How can a binder cover a surface where oily side chains lie among charged and polar ones? Burying leucine and isoleucine is generally favorable, but stripping water from glutamate, arginine or exposed backbone costs energy unless a partner replaces it. A largely helical site on a DUF3077 domain-containing protein from Pseudomonas poses this problem for a 90-residue minibinder.

Target sequence: MEQSDIEKSLIALAEQELDCITLTGQEGRSEAALQHYHAVMTLVRLTEFDNSGLSISAAQVLQRIGVDAAKAATEIGQ

Starting binder: MRREELIKWLNSYVDKLEEIREELEEKFKDSPGEEELKNEISAFRRVLRFLLSLLNSDVDDEEAENFIERFYEVLDEIFEEIIEIFRRIR

This is the structural model for those sequences.
């Protein structure tokens, strides 16, 4: 993995927000879960435009986290 | 841009977002789109706070500045989208 310490910190933040989607959703706090979902997706947005400045490996990890967030978010809407 | 100038620039986004959030809650509570915009504001603020924490950390100034400068365009795009959504609610 060719990720800087800054990129690792960004990924850790995204992973924390992803975990919070599930945790708050399981607590029945759907509005909080959606806030965490939006946080993940905004972080993922940093990967998508203008050759973001992120390494390829960091961008790929963040994009995978975004996929997982979308799956978790579908369960909020049930 | 130097560290101090970057900090001021990022905080200007934070201040602008807070102004929008306050007006949204004061004048447009329960309006269609209000909750979605609040979520987008909260998400963008978290990104801005991460970048600010980077500038206040032990990371080398040049490394932090170069990292943040790569996102100038996307940060502006996100903010403009928030402004456009707010305009539609108003």
């Amino acid at each position: 993995m060719e990720q800087s310490d800054i990129e690792k910190s960004l990924i850790a933040l995204a992973e924390q927000e992803l975990d919070c989607i599930t945790l708050t959703g399981q607590e029945g706090r759907s509005e909080a879960a959606l806030q965490h979902y939006h946080a993940v997706m905004t972080l993922v947005r940093l990967t998508e435009f203008d050759n973001s400045g992120l390494s390829i490996s960091a961008a790929q990890v963040l994009q995978r986290i975004g996929v997982d967030a979308a799956k978790a978010a579908t369960e909020i809407g049930q | 841009m130097r560290r101090e100038e970057l900090i001021k620039w990022l905080n200007s986004y934070v201040d602008k977002l807070e102004e929008i959030r306050e007006e949204l809650e004061e004048k447009f509570k329960d309006s269609p789109g209000e909750e979605e915009l609040k979520n987008e504001i909260s998400a963008f603020r978290r990104v801005l706070r991460f970048l600010l924490s980077l500038l206040n950390s032990d990371v080398d100034d040049e490394e932090a500045e170069n990292f943040i400068e790569r996102f100038y365009e996307v940060l502006d795009e996100i903010f403009e989208e928030i402004i456009e959504i707010f305009r539609r609610i108003r």

All structures here are modelled, and the binding effects estimated from them have not been tested by experiment. Each candidate is built on, and compared with, the best design so far, called the incumbent.

Problem: What does R70I+E73K do in binder helix 3?

Solution: It is predicted to impair binding. Ile70 still meets the target's Ser52 and Gly53, and position 73 has no steady partner either way. Contacts shift elsewhere, with binder Leu54 leaving target Ile6, but neither substitution can be blamed alone.

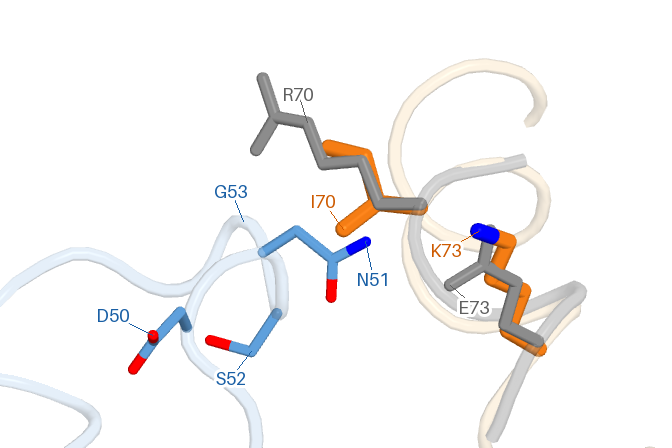
R70I+E73K near target Asp50, Asn51, Ser52 and Gly53, with old side chains gray, new ones orange and target residues blue. Throughout, dashed lines are the polar contacts of just the one model drawn; only those that persist from model to model count as bonds in the text.

Problem: How does R46W+E77S, spanning helices 2 and 3, fare?

Solution: The candidate is far less likely to bind, by the model, and cannot be placed reliably. Binder Glu77 only grazes the target, whereas Arg46 forms a salt bridge with target Glu17. Losing that charge pair to a bulky, neutral ring is a plausible cause.

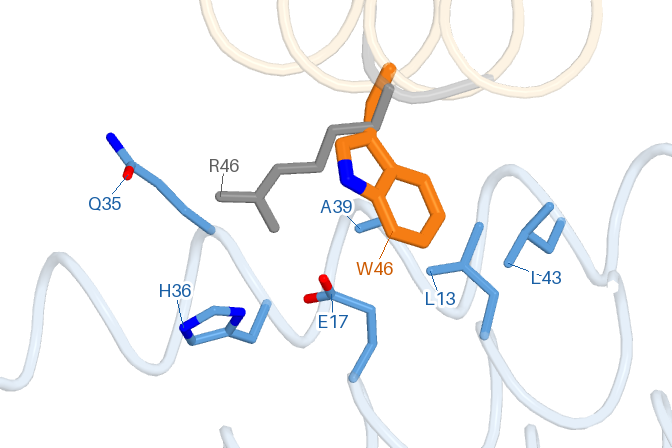
R46W with nearby target residues including Leu13, Glu17 and His36.

Problem: What follows from F44M, which trades a ring for a flexible chain in helix 2?

Solution: The modelled interface deteriorates. Binder Phe44 merely brushes target Thr42, and methionine finds no lasting contact. So small a difference does not readily explain the result.

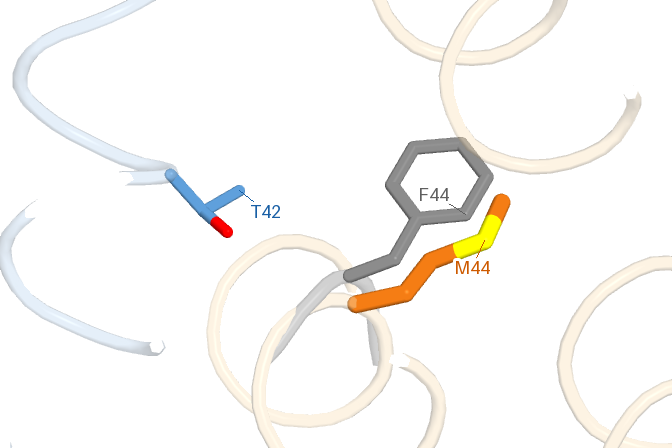
F44M beside target Thr42.

Problem: And R70H, in helix 3?

Solution: It is predicted to improve binding greatly, and this candidate becomes the incumbent. Histidine rests against the target's Ser52 and Gly53, as arginine does, while binder Val74 gains contact with target Arg45. A compact, mostly neutral, polar ring may suit this loop better than a long charged chain.

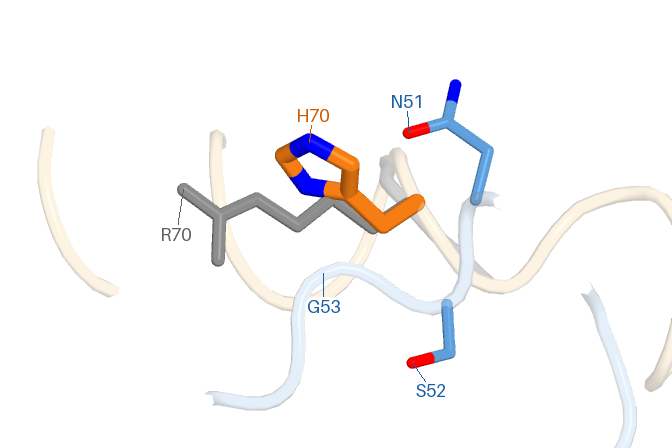
R70H beside target Asn51, Ser52 and Gly53.

Problem: Does removing a charge from helix 2 with E40Q matter?

Solution: Predicted binding is essentially unchanged, so the incumbent stays. Glutamate and glutamine both just skim target His38, suggesting that this charge contributes little.

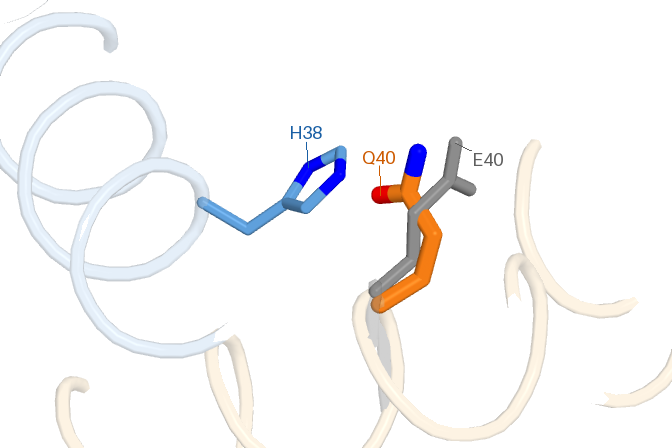
E40Q near target His38.

Problem: What happens when S42V puts a branched, oily side chain into helix 2?

Solution: The modelled interface deteriorates sharply. Serine has no steady partner, but valine presses against target Gln35. Binder Asn39 also leaves target His38 and hydrogen bonds to that glutamine, so the added contact may disturb the neighboring fit.

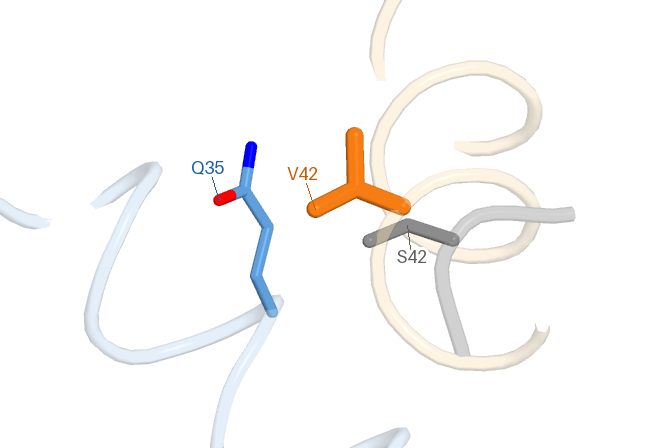
S42V next to target Gln35.

Problem: How about D58A+V74T, in a binder loop and helix 3?

Solution: By the model, binding becomes much less likely. Position 58 has no steady target contact in either form. At 74, threonine keeps target Arg45 but exchanges target Phe49 for Leu46. A hydroxyl may be unwelcome in this packing, though the loop substitution could also contribute.

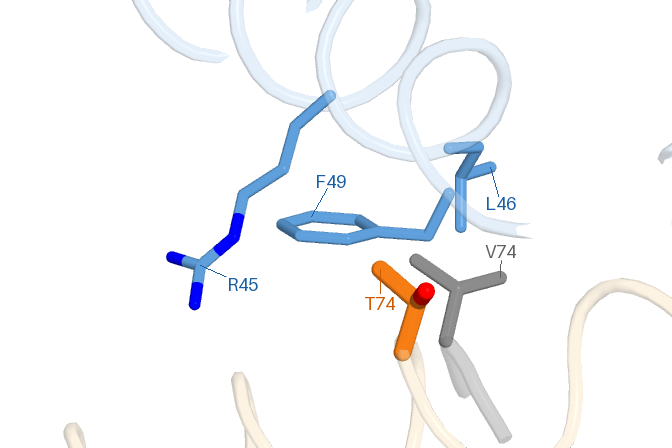
V74T among target Arg45, Leu46 and Phe49.

Problem: What does a single added hydroxyl, F50Y, do in helix 2?

Solution: It is predicted to impair binding severely, leaving no dependable arrangement of the complex. Binder Phe50 lies against the target's Ser9, Leu10 and Leu13, a mostly oily patch that may lack room or a partner for the hydroxyl.

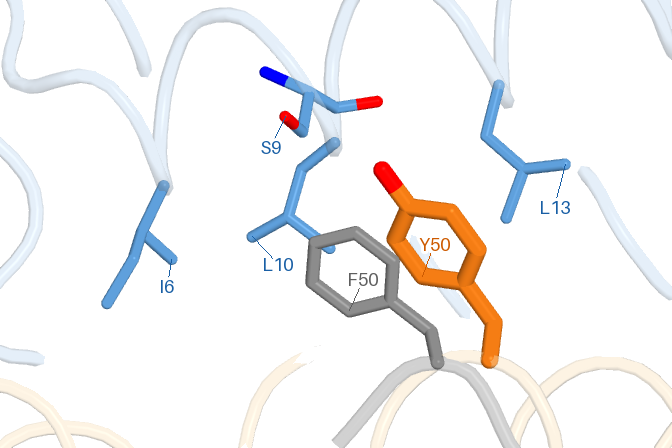
F50Y with target Ile6, Ser9, Leu10 and Leu13.

Problem: Suppose N39L+H70M makes helices 2 and 3 more hydrophobic. What then?

Solution: The modelled interface deteriorates. Binder Leu39 adds target Leu34 to its contacts with Gln35 and His38, while Met70 retains target Gly53 but loses Ser52. Poorer coverage of the loop may outweigh the new packing, although the two effects are not separated.

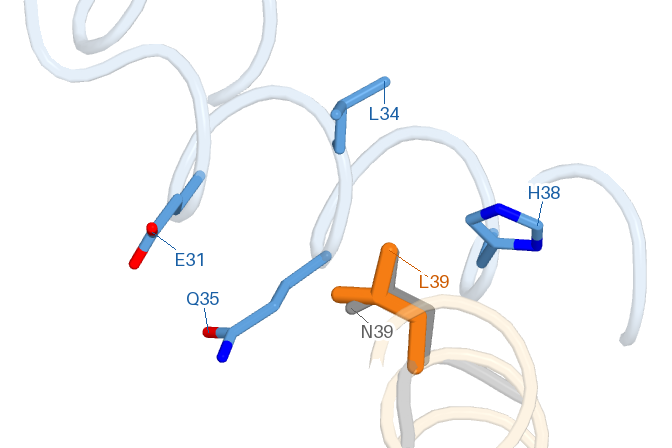
N39L near target Glu31, Leu34, Gln35 and His38.

Problem: How does leucine compare with phenylalanine in F50L?

Solution: This candidate is far less likely to bind, by the model, which finds no convincing placement. Leucine is oily but smaller and not aromatic. Taken with tyrosine, it suggests that the patch around target Leu10 and Leu13 selects for shape as well as hydrophobicity.

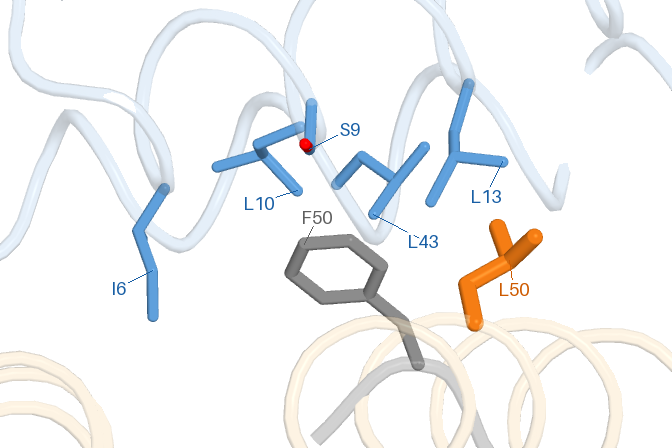
F50L amid target Ile6, Ser9, Leu10, Leu13 and Leu43.

Problem: What comes of A43L+R46W, on neighboring turns of helix 2?

Solution: The pair is predicted to impair binding greatly, and the binder's position becomes uncertain. In the incumbent, Ala43 sits against target His38 and Thr42, while Arg46 pairs with target Glu17 and hydrogen bonds to His36. Crowding, lost polar interactions or both could be responsible.

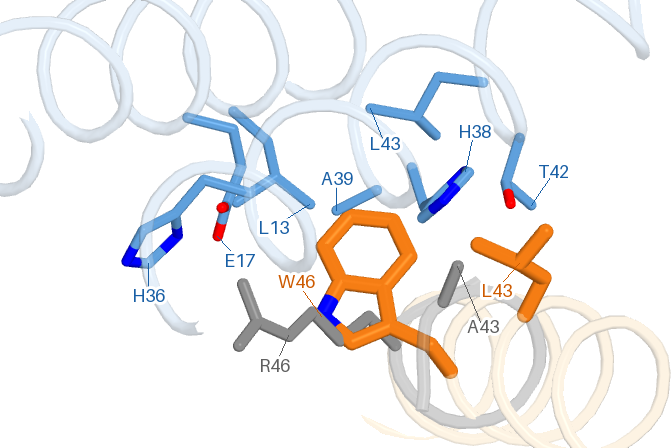
A43L+R46W with target residues including Glu17, His36, His38 and Thr42.

Problem: What does E63A+F71Q, removing a charge and a ring from helix 3, bring?

Solution: The modelled interface improves, and both substitutions join R70H in the new incumbent. Gln71 keeps contact with target Leu46, gives up target Leu54 and hydrogen bonds to the backbone of target Ser52. Position 63 switches from target Ile6 to Glu2, and binder Asp61 gains a hydrogen bond to the backbone of target Met1. Satisfying backbone groups may repay the lost packing, but the credit belongs to the pair.

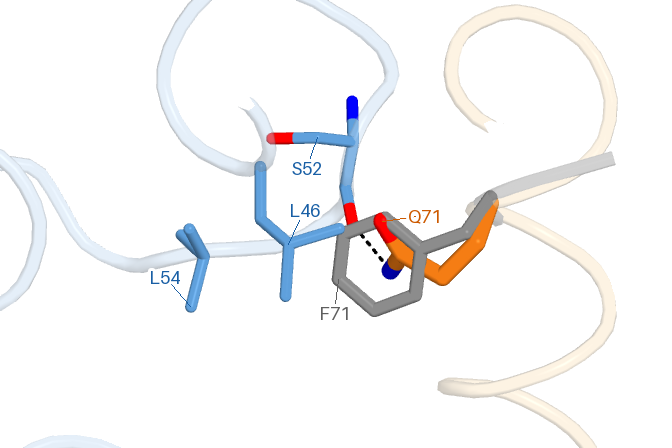
F71Q beside target Leu46, Ser52 and Leu54.

Problem: F50G+A63F takes a ring from helix 2 and adds one to helix 3. What is the balance?

Solution: Binding is much less likely, by the model, and no trustworthy complex emerges. Glycine has no side chain to cover target Ser9, Leu10 and Leu13, consistent with the other Phe50 replacements. Extra bulk where binder Ala63 meets target Glu2 may also matter.

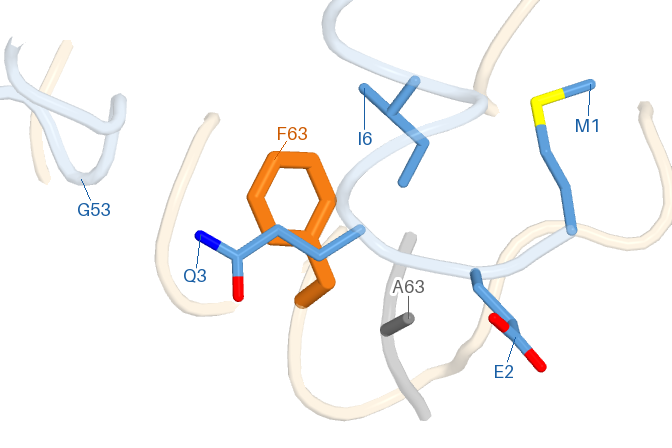
A63F near target Met1, Glu2, Gln3, Ile6 and Gly53.

Problem: How does the design respond to A43V+E73L, in helices 2 and 3?

Solution: Its modelled interface deteriorates markedly. Binder Val43 adds target Ala39 to its contacts, yet nearby binder Val47 loses target Leu43, as though the larger residue props the helices apart. Leu73 also lacks the contact that Glu73 makes with target Phe49, so either site could be at fault.

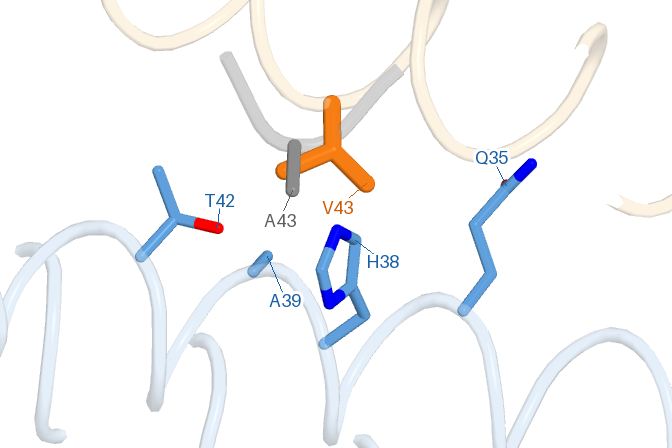
A43V among target Gln35, His38, Ala39 and Thr42.

Problem: What about E40Q+V74I, in the same two helices?

Solution: The modelled interface holds about level, and neither substitution is kept. Binder Ile74 reaches target Glu48 as well as Arg45 and Phe49, while Gln40 loses the packing that Glu40 now makes on target His38. The effects may be small, or may cancel.

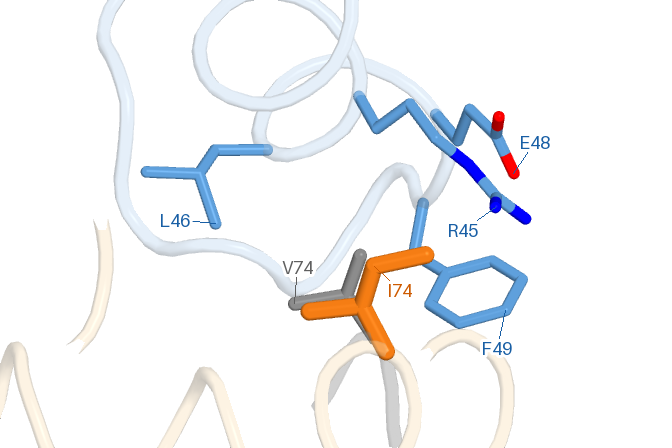
V74I with target Arg45, Leu46, Glu48 and Phe49.

Problem: Where does E40H+A64M, again in helices 2 and 3, lead?

Solution: It is predicted to impair binding substantially. Binder His40 only brushes target His38, and Met64 grazes target Ile6 while losing alanine's faint contact with Met1. Binder His70 also parts from target Gly53, hinting that peripheral substitutions can shift the wider fit.

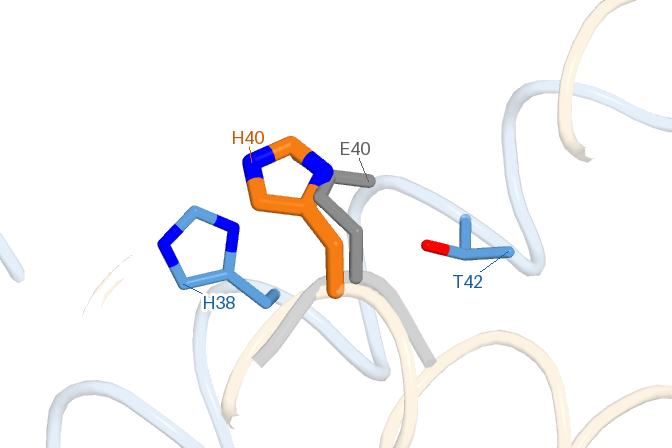
E40H beside target His38 and Thr42.

Problem: What does S42V do on the present incumbent?

Solution: Predicted binding hardly moves, and serine stays. This time neither side chain makes steady target contact. The earlier penalty coincides with valine meeting target Gln35, so its cost probably depends on how the rest of the binder sits.

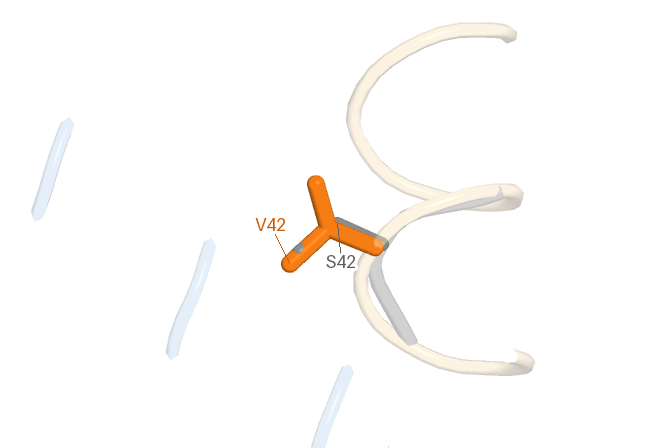
S42V, with no target residue near enough to be drawn.

Problem: How does F67L, a smaller hydrophobic residue in helix 3, perform?

Solution: The candidate is far less likely to bind, by the model. Leucine still touches the target's Ile6 and Leu54, but binder Ala43 loses target Thr42 and the binder's own Leu54 loses target Met1. The ring may set a spacing that leucine cannot maintain.

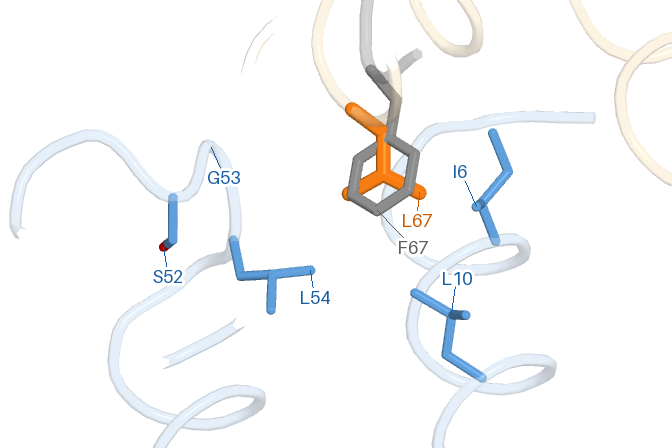
F67L with target residues including Ile6, Leu10 and Leu54.

Problem: What results when E77D shortens an acidic side chain in helix 3?

Solution: Predicted binding is about the same, and the incumbent stands. Aspartate loses glutamate's salt bridge to target Arg45 and its contact with target Phe49, while remaining near the like charge of target Glu48. Binder Glu81 also pairs with that arginine, which may soften the loss.

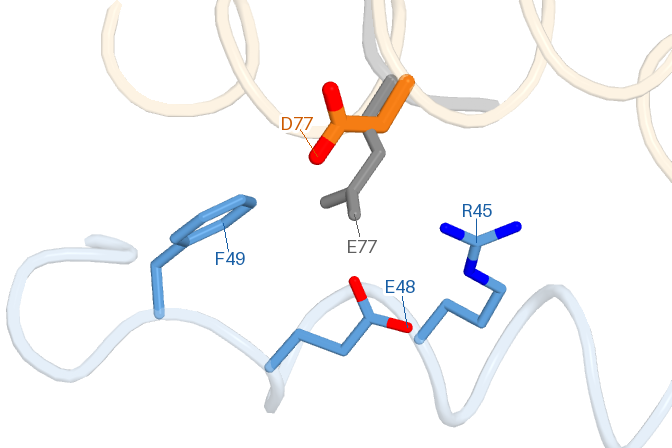
E77D near target Arg45, Glu48 and Phe49.

The best design overall carries E63A+R70H+F71Q and is, by the model, far more likely to bind than the starting binder, with a confidently predicted interface.

Final binder: MRREELIKWLNSYVDKLEEIREELEEKFKDSPGEEELKNEISAFRRVLRFLLSLLNSDVDDEAAENFIEHQYEVLDEIFEEIIEIFRRIR

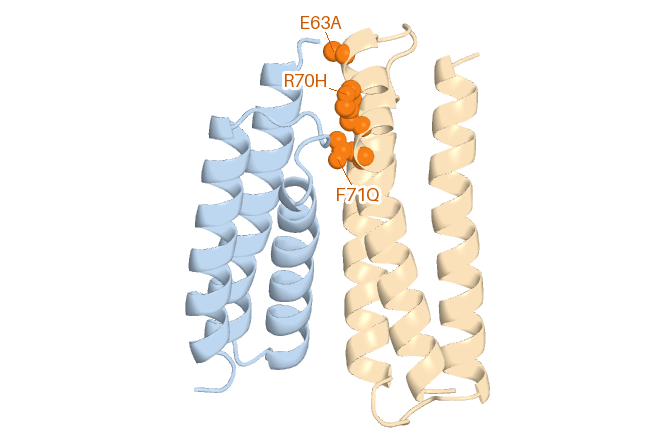
The final complex, with the target pale blue, the binder pale orange and the side chains changed by E63A+R70H+F71Q as orange spheres.

What, then, does this target want? The predictions favor phenylalanine at binder positions 50 and 67, covering the target's Leu10 and Leu13 and its Ile6 and Leu54, respectively. Along the target loop at Ser52 and Gly53, they favor polar residues: His70, and a backbone-bonding Gln71 in company with Ala63. They also favor keeping a small Ala43 against target His38 and Thr42, Arg46 opposite target Glu17, and valine or isoleucine at 74 near target Phe49, though that evidence comes from paired substitutions. Binder Val47 on target Thr42 and Leu43, and binder Glu81 opposite target Arg45, complete the picture without having been varied.

The predictions argue against shrinking either of those phenylalanines, adding a hydroxyl at binder position 50, enlarging 43 or putting tryptophan at 46. They give no general reward for extra hydrophobic bulk, favoring instead a close fit on the oily patches and polar partners for the groups around them.